# Substitutions in a minibinder against a DUF4332 domain-containing protein

The target was a DUF4332 domain-containing protein from Aetokthonos hydrillicola.

Target sequence: MTVARHVTVARYRGGRTLNVPVIKDSGVLSIRESSRLLRIKSPHTINSYLKHLDLTDRDFLSWDELKEILSLREFLGLNPGQNSKAMFVLLRSRNQLATIFNENHINIEEKLERIKDDYYKQQRR

Starting binder sequence: SASSRSIRVRRQIRRILREQIRRYLRRGIKNLSPEEKKELKDLIALLAEVERMLEEEEEEEEEEE

Predicted complex (target, then binder):
């Protein structure tokens, strides 16, 4: 049996499944690479973020998933506290994170691009 | 100061939570799905938490001066 190089990735939102052929680059960041790129030194901290974002039991993360961890980290810096992770998840589900970040002059996309640049610079050595 | 920044951010969050709750209330509670009713309950709980934090922070700022 020959395995084709095409990969069908099941994507869903709210319980609906979409099968879409993926033409690479779905992300190849290990948890260790992700933690290093985000400068998160404590394994307990990164594991806590992964748990709240439903990203546990993963070997690799996509850039979109890294963006979510980055966003959580930035939000916790703005609003530290016991319930802040739950607040992040709720505000994200309401599409209100951009409002908070914009009002506080935090550009998540720009920060992610710098992280991507650092990653690819390291890979070229 | 850090107290002033913290109060500002929490006021921004309070405004957003109030707006999201108001959107549900304008539709009428009877028109919400079970999932929307749960989200409304969660919004109200988080708003109460933010209101308590703001009361404590504003009270501490007054005592400092």
């Amino acid at each position: 049996m020959t395995v084709a190089r095409h990969v069908t990735v099941a994507r869903y939102r709210g319980g609906r499944t979409l099968n879409v052929p993926v033409i690479k680059d779905s992300g190849v960041l290990s948890i260790r690479e992700s933690s290093r790129l985000l400068r998160i030194k404590s394994p307990h901290t990164i594991n806590s973020y992964l748990k709240h974002l439903d990203l546990t039991d993963r070997d690799f993360l996509s850039w979109d998933e890294l963006k979510e961890i980055l966003s959580l980290r930035e939000f916790l810096g703005l609003n530290p506290g016991q319930n802040s992770k739950a607040m992040f998840v709720l505000l994200r589900s309401r599409n209100q994170l951009a409002t908070i970040f914009n009002e506080n002059h935090i550009n998540i996309e720009e920060k992610l691009e710098r992280i991507k640049d650092d990653y690819y610079k390291q890979q070229r050595r | 100061s850090a107290s002033s920044r913290s109060i500002r951010v929490r006021r921004q969050i309070r405004r957003i939570l109030r707006e999201q709750i108001r959107r549900y209330l304008r539709r009428g509670i009877k028109n919400l799905s079970p999932e929307e009713k749960k989200e409304l309950k969660d919004l109200i709980a988080l708003l109460a938490e933010v209101e308590r934090m703001l009361e404590e922070e504003e009270e501490e700022e007054e005592e400092e001066e």

Nothing was measured in the laboratory: every structure and every effect described here came from computational prediction.

## The two helices and their contacts

The first mutant had alanine in place of Ile13 and tyrosine in place of Gln20 on binder helix 1, with aspartate in place of Glu39 and lysine in place of Glu49 on helix 2. Ile13 had rested against the target's Phe75, Asn79 and Met87. Gln20 had hydrogen-bonded to target Arg94 and touched Gln96, Glu39 had formed a salt bridge with Arg94, and Glu49 had grazed Asn83. The set was predicted to destabilize the complex greatly, and the starting design remained the parent, the best design so far. Tyr20 bonded to the target's Arg94 backbone, Asp39 kept the bridge, and Lys49 lay against Asn83. Ala13, however, only brushed the target, so lost hydrophobic contact may have contributed.

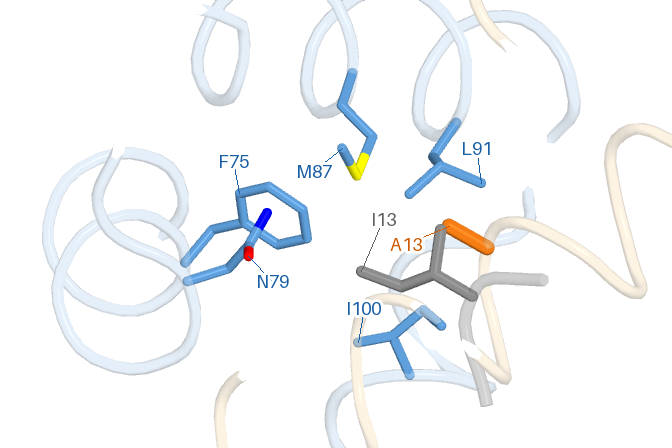
Alanine in place of Ile13 near target Phe75, Asn79 and Met87, with the old side chain gray, the new one orange and target residues blue. In every panel, a dashed line is a polar contact in that particular model; a bond that most other predictions lack is treated as absent in the text.

The next mutant carried tyrosine in place of Arg15, glutamate in place of Ile16, tryptophan in place of Tyr24 and methionine in place of Leu46. On the target, Arg15 had paired with Glu103, Ile16 had covered Gln96, Thr99 and Ile100, Tyr24 had bonded to Arg94, and Leu46 had met Met87 and Leu90. Together they were predicted to destabilize the complex severely, leaving no reliable binding arrangement. Losing a salt bridge while putting a charge against target Ile100 was one plausible cause.

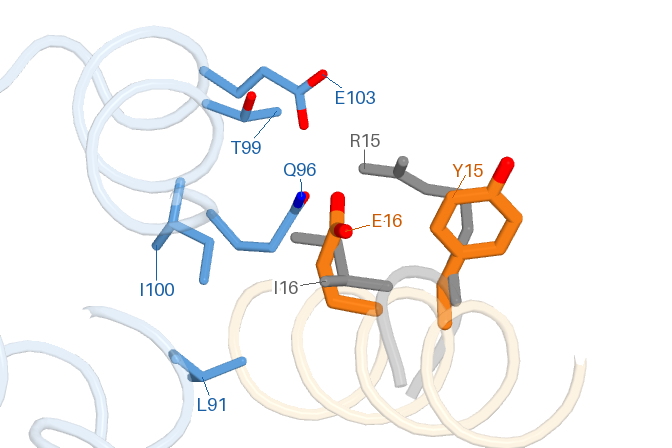
Glutamate in place of Ile16 and tyrosine in place of Arg15, with target Gln96, Thr99, Ile100 and Glu103.

## Helix 1 opposite target Leu78 and Glu103

Serine was then tried in place of Val9, which had leaned on the target's Leu78. This single substitution was predicted to destabilize the complex sharply, and the binder could no longer be placed with confidence. A small hydroxyl side chain presumably could not replace valine's nonpolar contact with the leucine.

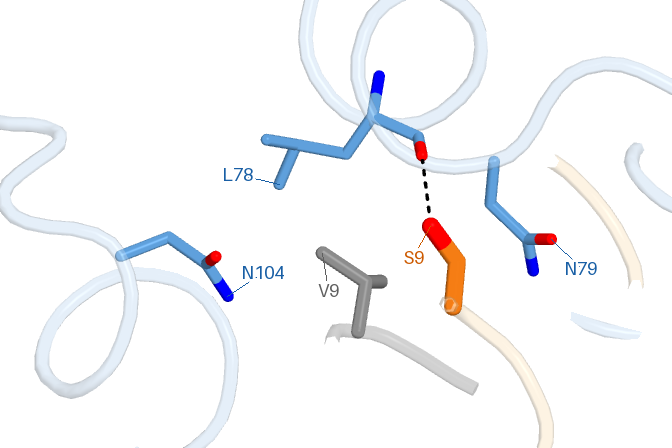
Serine in place of Val9, with target Leu78, Asn79 and Asn104.

Another mutant combined leucine in place of Val9, threonine in place of Ile13, alanine in place of Arg15 and glutamine in place of Glu49. The original residues had touched, respectively, the target's Leu78, the Phe75 patch, Glu103 and, faintly, Asn83. The combination was predicted to destabilize the complex greatly. No dependable structure emerged, and with three helix 1 contacts altered at once, leucine's own suitability at position 9 remained unknown.

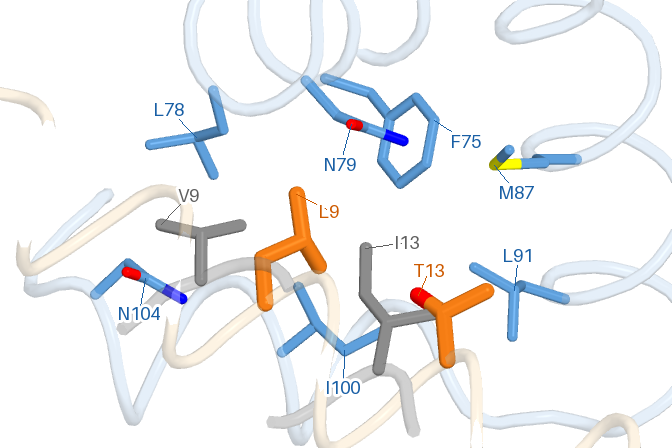
Leucine in place of Val9 and threonine in place of Ile13, with target Phe75, Leu78, Asn79 and Met87.

Alanine in place of Val9 came with glutamate in place of Gln12, asparagine in place of Ile13 and aspartate in place of Glu49. Besides the contacts already described for the other three, Gln12 had lain against the target's Glu103 and hydrogen-bonded to Asn104. These substitutions were predicted to destabilize the complex markedly, and the binder's position became uncertain. They reduced nonpolar surface at positions 9 and 13 and brought like charges together near target Glu103, either of which could have been costly.

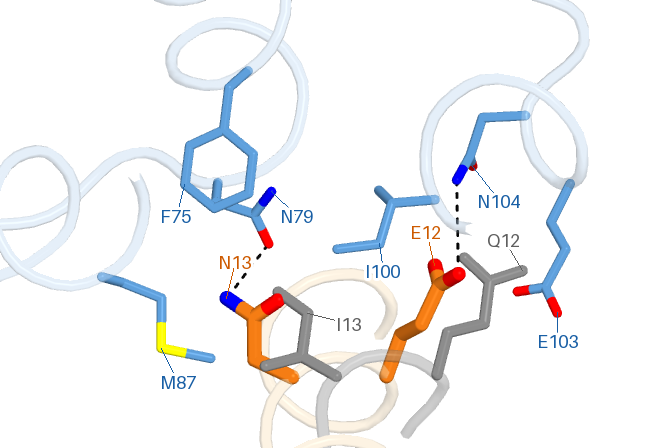
Asparagine in place of Ile13 and glutamate in place of Gln12, with target Phe75, Met87, Glu103 and Asn104.

Glutamate in place of Arg15 reversed the charge of the residue that had bridged to the target's Glu103. It was predicted to destabilize the complex. Glu15 made no lasting contact, and binder Ile16 lost touch with target Thr99. The salt bridge therefore seemed useful, although repulsion between the glutamates could have added to the penalty.

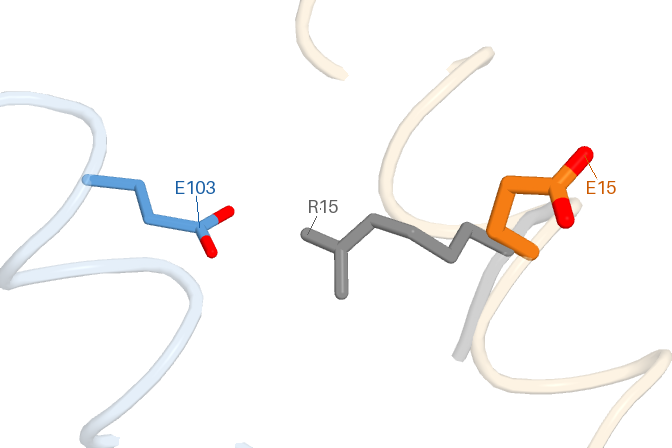
Glutamate in place of Arg15, with target Glu103.

## The surface around target Met87 and Leu90

On helix 2, asparagine was introduced in place of Leu46, which had sat against the target's Met87 and Leu90. The substitution was predicted to stabilize the complex, and this mutant became the parent. Asn46 kept both contacts, while target Met87 gained binder Leu17 as a neighbour and lost its close contact with Val50. The helices may have settled more favorably, but the contacts did not clearly explain the gain.

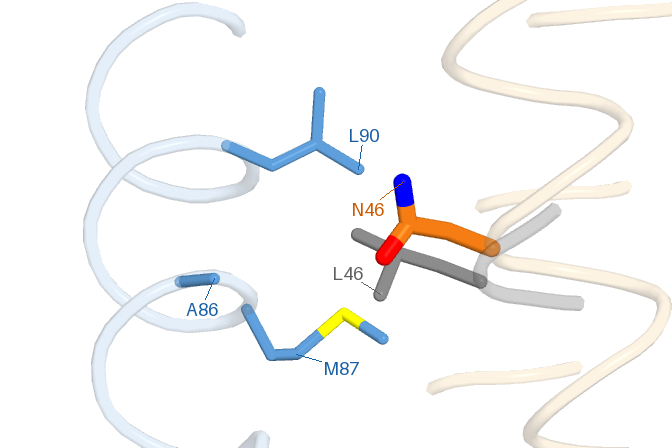
Asparagine in place of Leu46, with target Ala86, Met87 and Leu90.

The Asn46 parent received threonine in place of Ile13, methionine in place of Arg15, arginine in place of Gln20 and glutamine in place of Glu49. In this parent Ile13 also reached the target's Leu91 and Glu49 hydrogen-bonded to Asn83, while Arg15 and Gln20 still held Glu103 and Arg94. The result was predicted to destabilize the complex heavily, with no trustworthy placement of the binder. Possible reasons included a more polar residue 13, the missing salt bridge and a positive charge facing target Arg94.

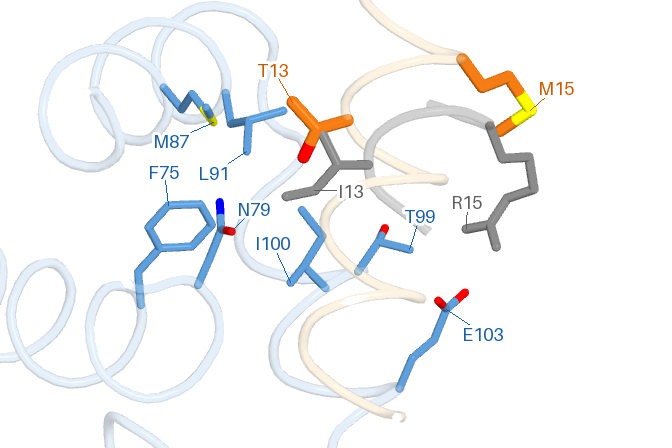
Threonine in place of Ile13 and methionine in place of Arg15, with target Phe75, Met87, Leu91 and Glu103.

Helix 1 next took isoleucine in place of Gln12, proline in place of Arg15, methionine in place of Ile16 and tyrosine in place of Leu17. These positions had contacted the target's Glu103 and Asn104, Glu103, the Ile100 patch, and Met87, respectively. The four were predicted to destabilize the complex greatly and gave no credible docked structure. Proline lacks the backbone hydrogen that a helix needs and may have distorted this stretch, though its effect was not isolated.

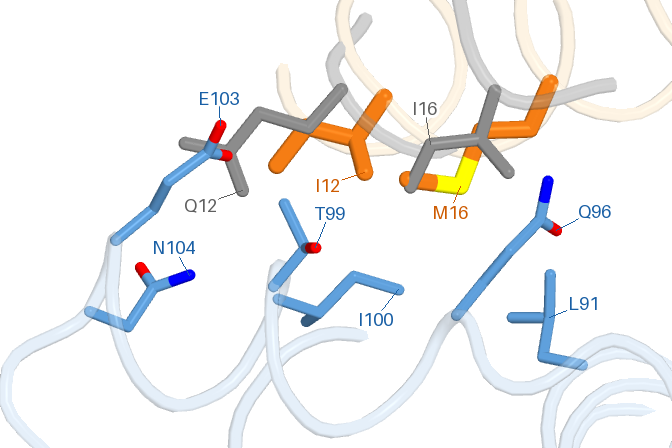
Methionine in place of Ile16 and isoleucine in place of Gln12, with target Thr99, Ile100, Glu103 and Asn104.

Phenylalanine in place of Leu43 enlarged a helix 2 residue that had rested on the target's Leu90. This was predicted to destabilize the complex. The ring touched both Leu90 and Arg94 of the target, but binder Gln20 and Tyr24 stopped packing against that arginine. The added bulk probably disturbed its existing partners.

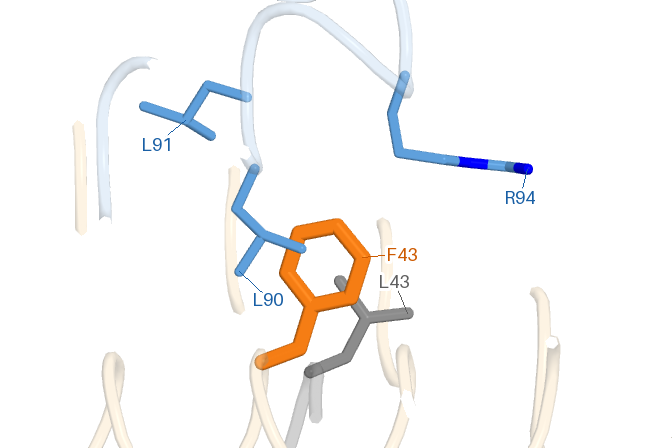
Phenylalanine in place of Leu43, with target Leu90, Leu91 and Arg94.

Four conservative substitutions followed: lysine in place of Arg8, valine in place of Ile13, isoleucine in place of Leu43 and aspartate in place of Glu49. On the target, Arg8 had skimmed Asn104, Ile13 had filled the Phe75 patch, Leu43 had touched Leu90 and Glu49 had bonded to Asn83. They were predicted to destabilize the complex greatly. Lys8 remained peripheral, Ile43 kept target Leu90 and added Arg94, and Asp49 preserved the hydrogen bond. Val13, like Ala13 earlier, made only glancing contact, suggesting that even one carbon fewer might matter there.

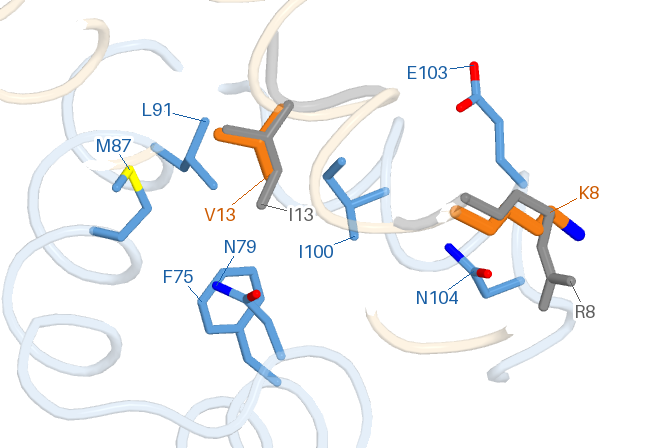
Valine in place of Ile13 and lysine in place of Arg8, with target Phe75, Asn79, Met87 and Asn104.

## The target loop and the neighbouring helices

Threonine was tried in place of Arg10, which had hydrogen-bonded to Asn79 and the backbone of Pro80 in the target's loop. The change was predicted to destabilize the complex. Thr10 had no persistent partner, and binder Ile13 lost contact with target Asn79. Threonine was probably too short to reach the loop.

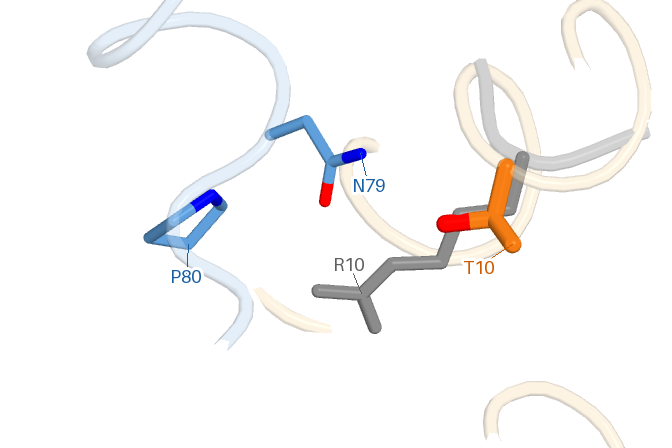
Threonine in place of Arg10, with target Asn79 and Pro80.

Isoleucine in place of Asn46 restored a hydrophobic side chain where asparagine had met the target's Met87 and Leu90. It was predicted to destabilize the complex. Ile46 retained both neighbours, and binder Val50 regained target Met87, but Ile13 and Leu17 lost it. Since leucine had also fared less well than asparagine, the site appeared to prefer a compact polar residue, perhaps because the target's polar Asn83 lay nearby.

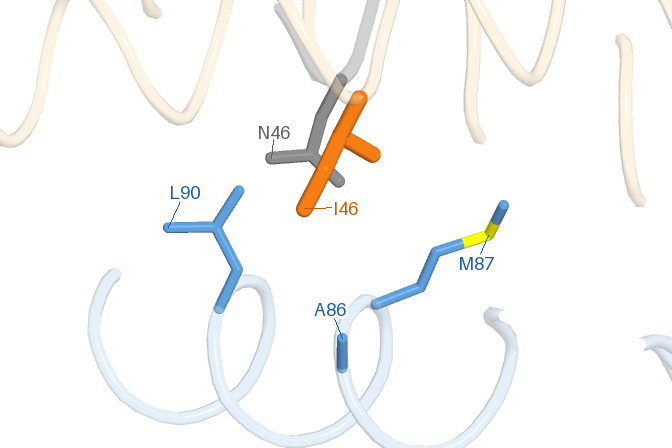
Isoleucine in place of Asn46, with target Ala86, Met87 and Leu90.

A further mutant had leucine in place of Gln12, aspartate in place of Tyr24, glycine in place of Asp42 and proline in place of Ala48. Gln12 and Tyr24 had hydrogen-bonded to the target's Asn104 and Arg94, Asp42 had grazed Leu90, and Ala48 had made no regular contact. The group was predicted to destabilize the complex severely, and no convincing binding mode remained. Glycine and proline may have weakened helix 2, while Leu12 could not supply glutamine's hydrogen bond.

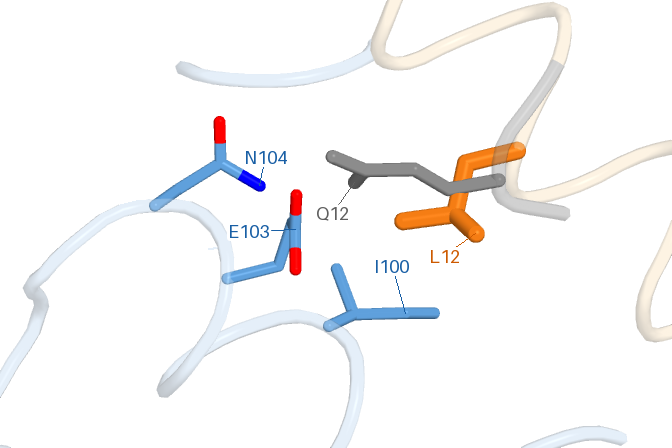
Leucine in place of Gln12, with target Ile100, Glu103 and Asn104.

Aspartate in place of Tyr24 was also combined with alanine in place of Glu35 and isoleucine in place of both Glu49 and Val50. Tyr24 had bonded to the target's Arg94 and Glu49 to Asn83, whereas Val50 had scarcely reached Met87 and Glu35 had lacked a steady partner. This set was predicted to stabilize the complex and became the parent. Asp24 formed a salt bridge with target Arg94, Ile49 lay against Gln82, Asn83 and Met87, and Ile50 also met Met87. Ala35 stayed out of contact, while binder Asn46 and Glu39 gained hydrogen bonds to target Asn83 and Ser93. Charge pairing and fuller cover of the methionine by helix 2 probably outweighed its lost contacts with helix 1, but no substitution could be credited individually.

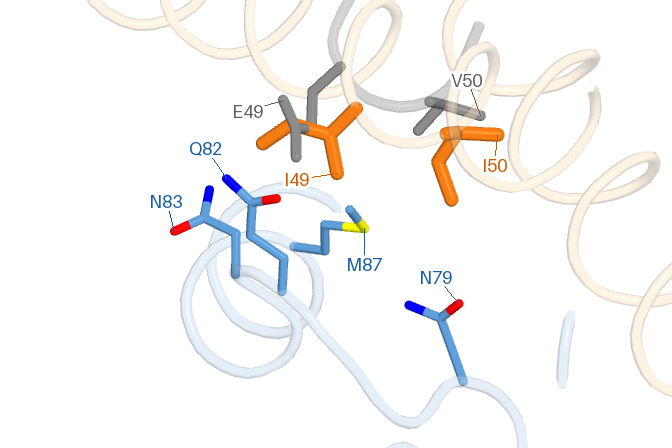
Isoleucine in place of Glu49 and of Val50, with target Asn79, Gln82, Asn83 and Met87.

This parent then received glutamine in place of Arg5, a helix 1 residue without consistent target contact. The substitution was predicted to leave the stability of the complex essentially unchanged and was not kept. Gln5 only brushed the target's Leu78, as suited a position at the interface's edge.

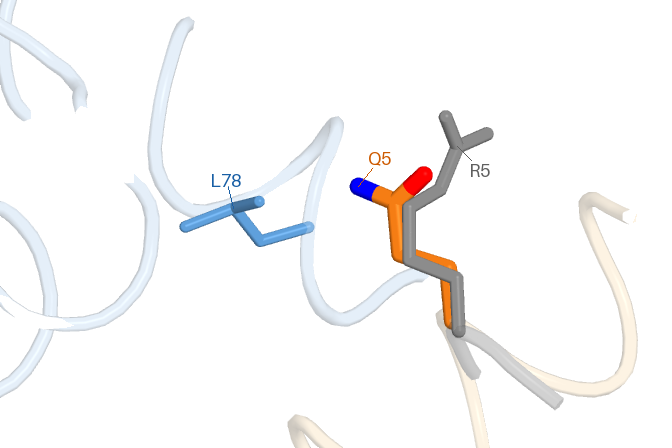
Glutamine in place of Arg5, with target Leu78.

## What the target favored

The best design carried Asp24, Ala35, Asn46, Ile49 and Ile50. Its interface was modelled with confidence, and it was predicted to form a far more stable complex than the starting design.

Final binder sequence: SASSRSIRVRRQIRRILREQIRRDLRRGIKNLSPAEKKELKDLIANLAIIERMLEEEEEEEEEEE

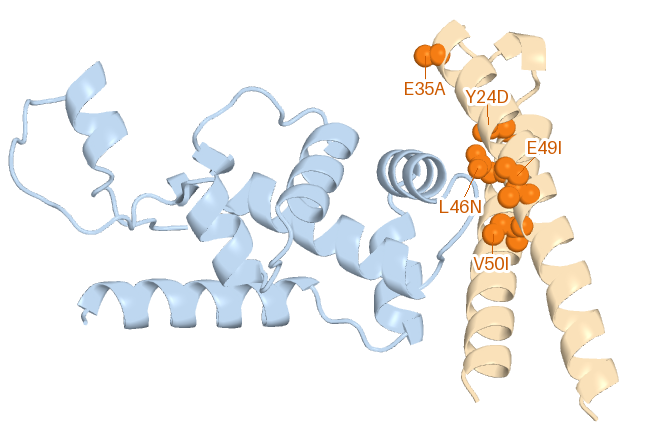
The final complex, with the target pale blue, the binder pale orange and side chains that differ from the start as orange spheres.

On helix 1, the predictions favored nonpolar Val9 against target Leu78, and long, positive Arg10 and Arg15 for the Asn79 loop and Glu103, each supported by a single substitution. Hydrophobic Ile13 at target Phe75, Ile16 at Ile100 and polar Gln12 at Asn104 also appeared worth keeping, although they were changed only in combinations.

Around target Arg94, the preferred design offered Gln20 and the acidic Asp24 and Glu39, with Leu43 on neighbouring Leu90. Near target Asn83 and Met87, it paired polar Asn46 with hydrophobic Ile49 and Ile50.

The predictions argued against serine at binder position 9, a short residue at 10, an acid at 15, an aromatic ring at 43, and leucine or isoleucine at 46. Less directly, they discouraged shrinking Ile13 or putting proline or glycine within the helices.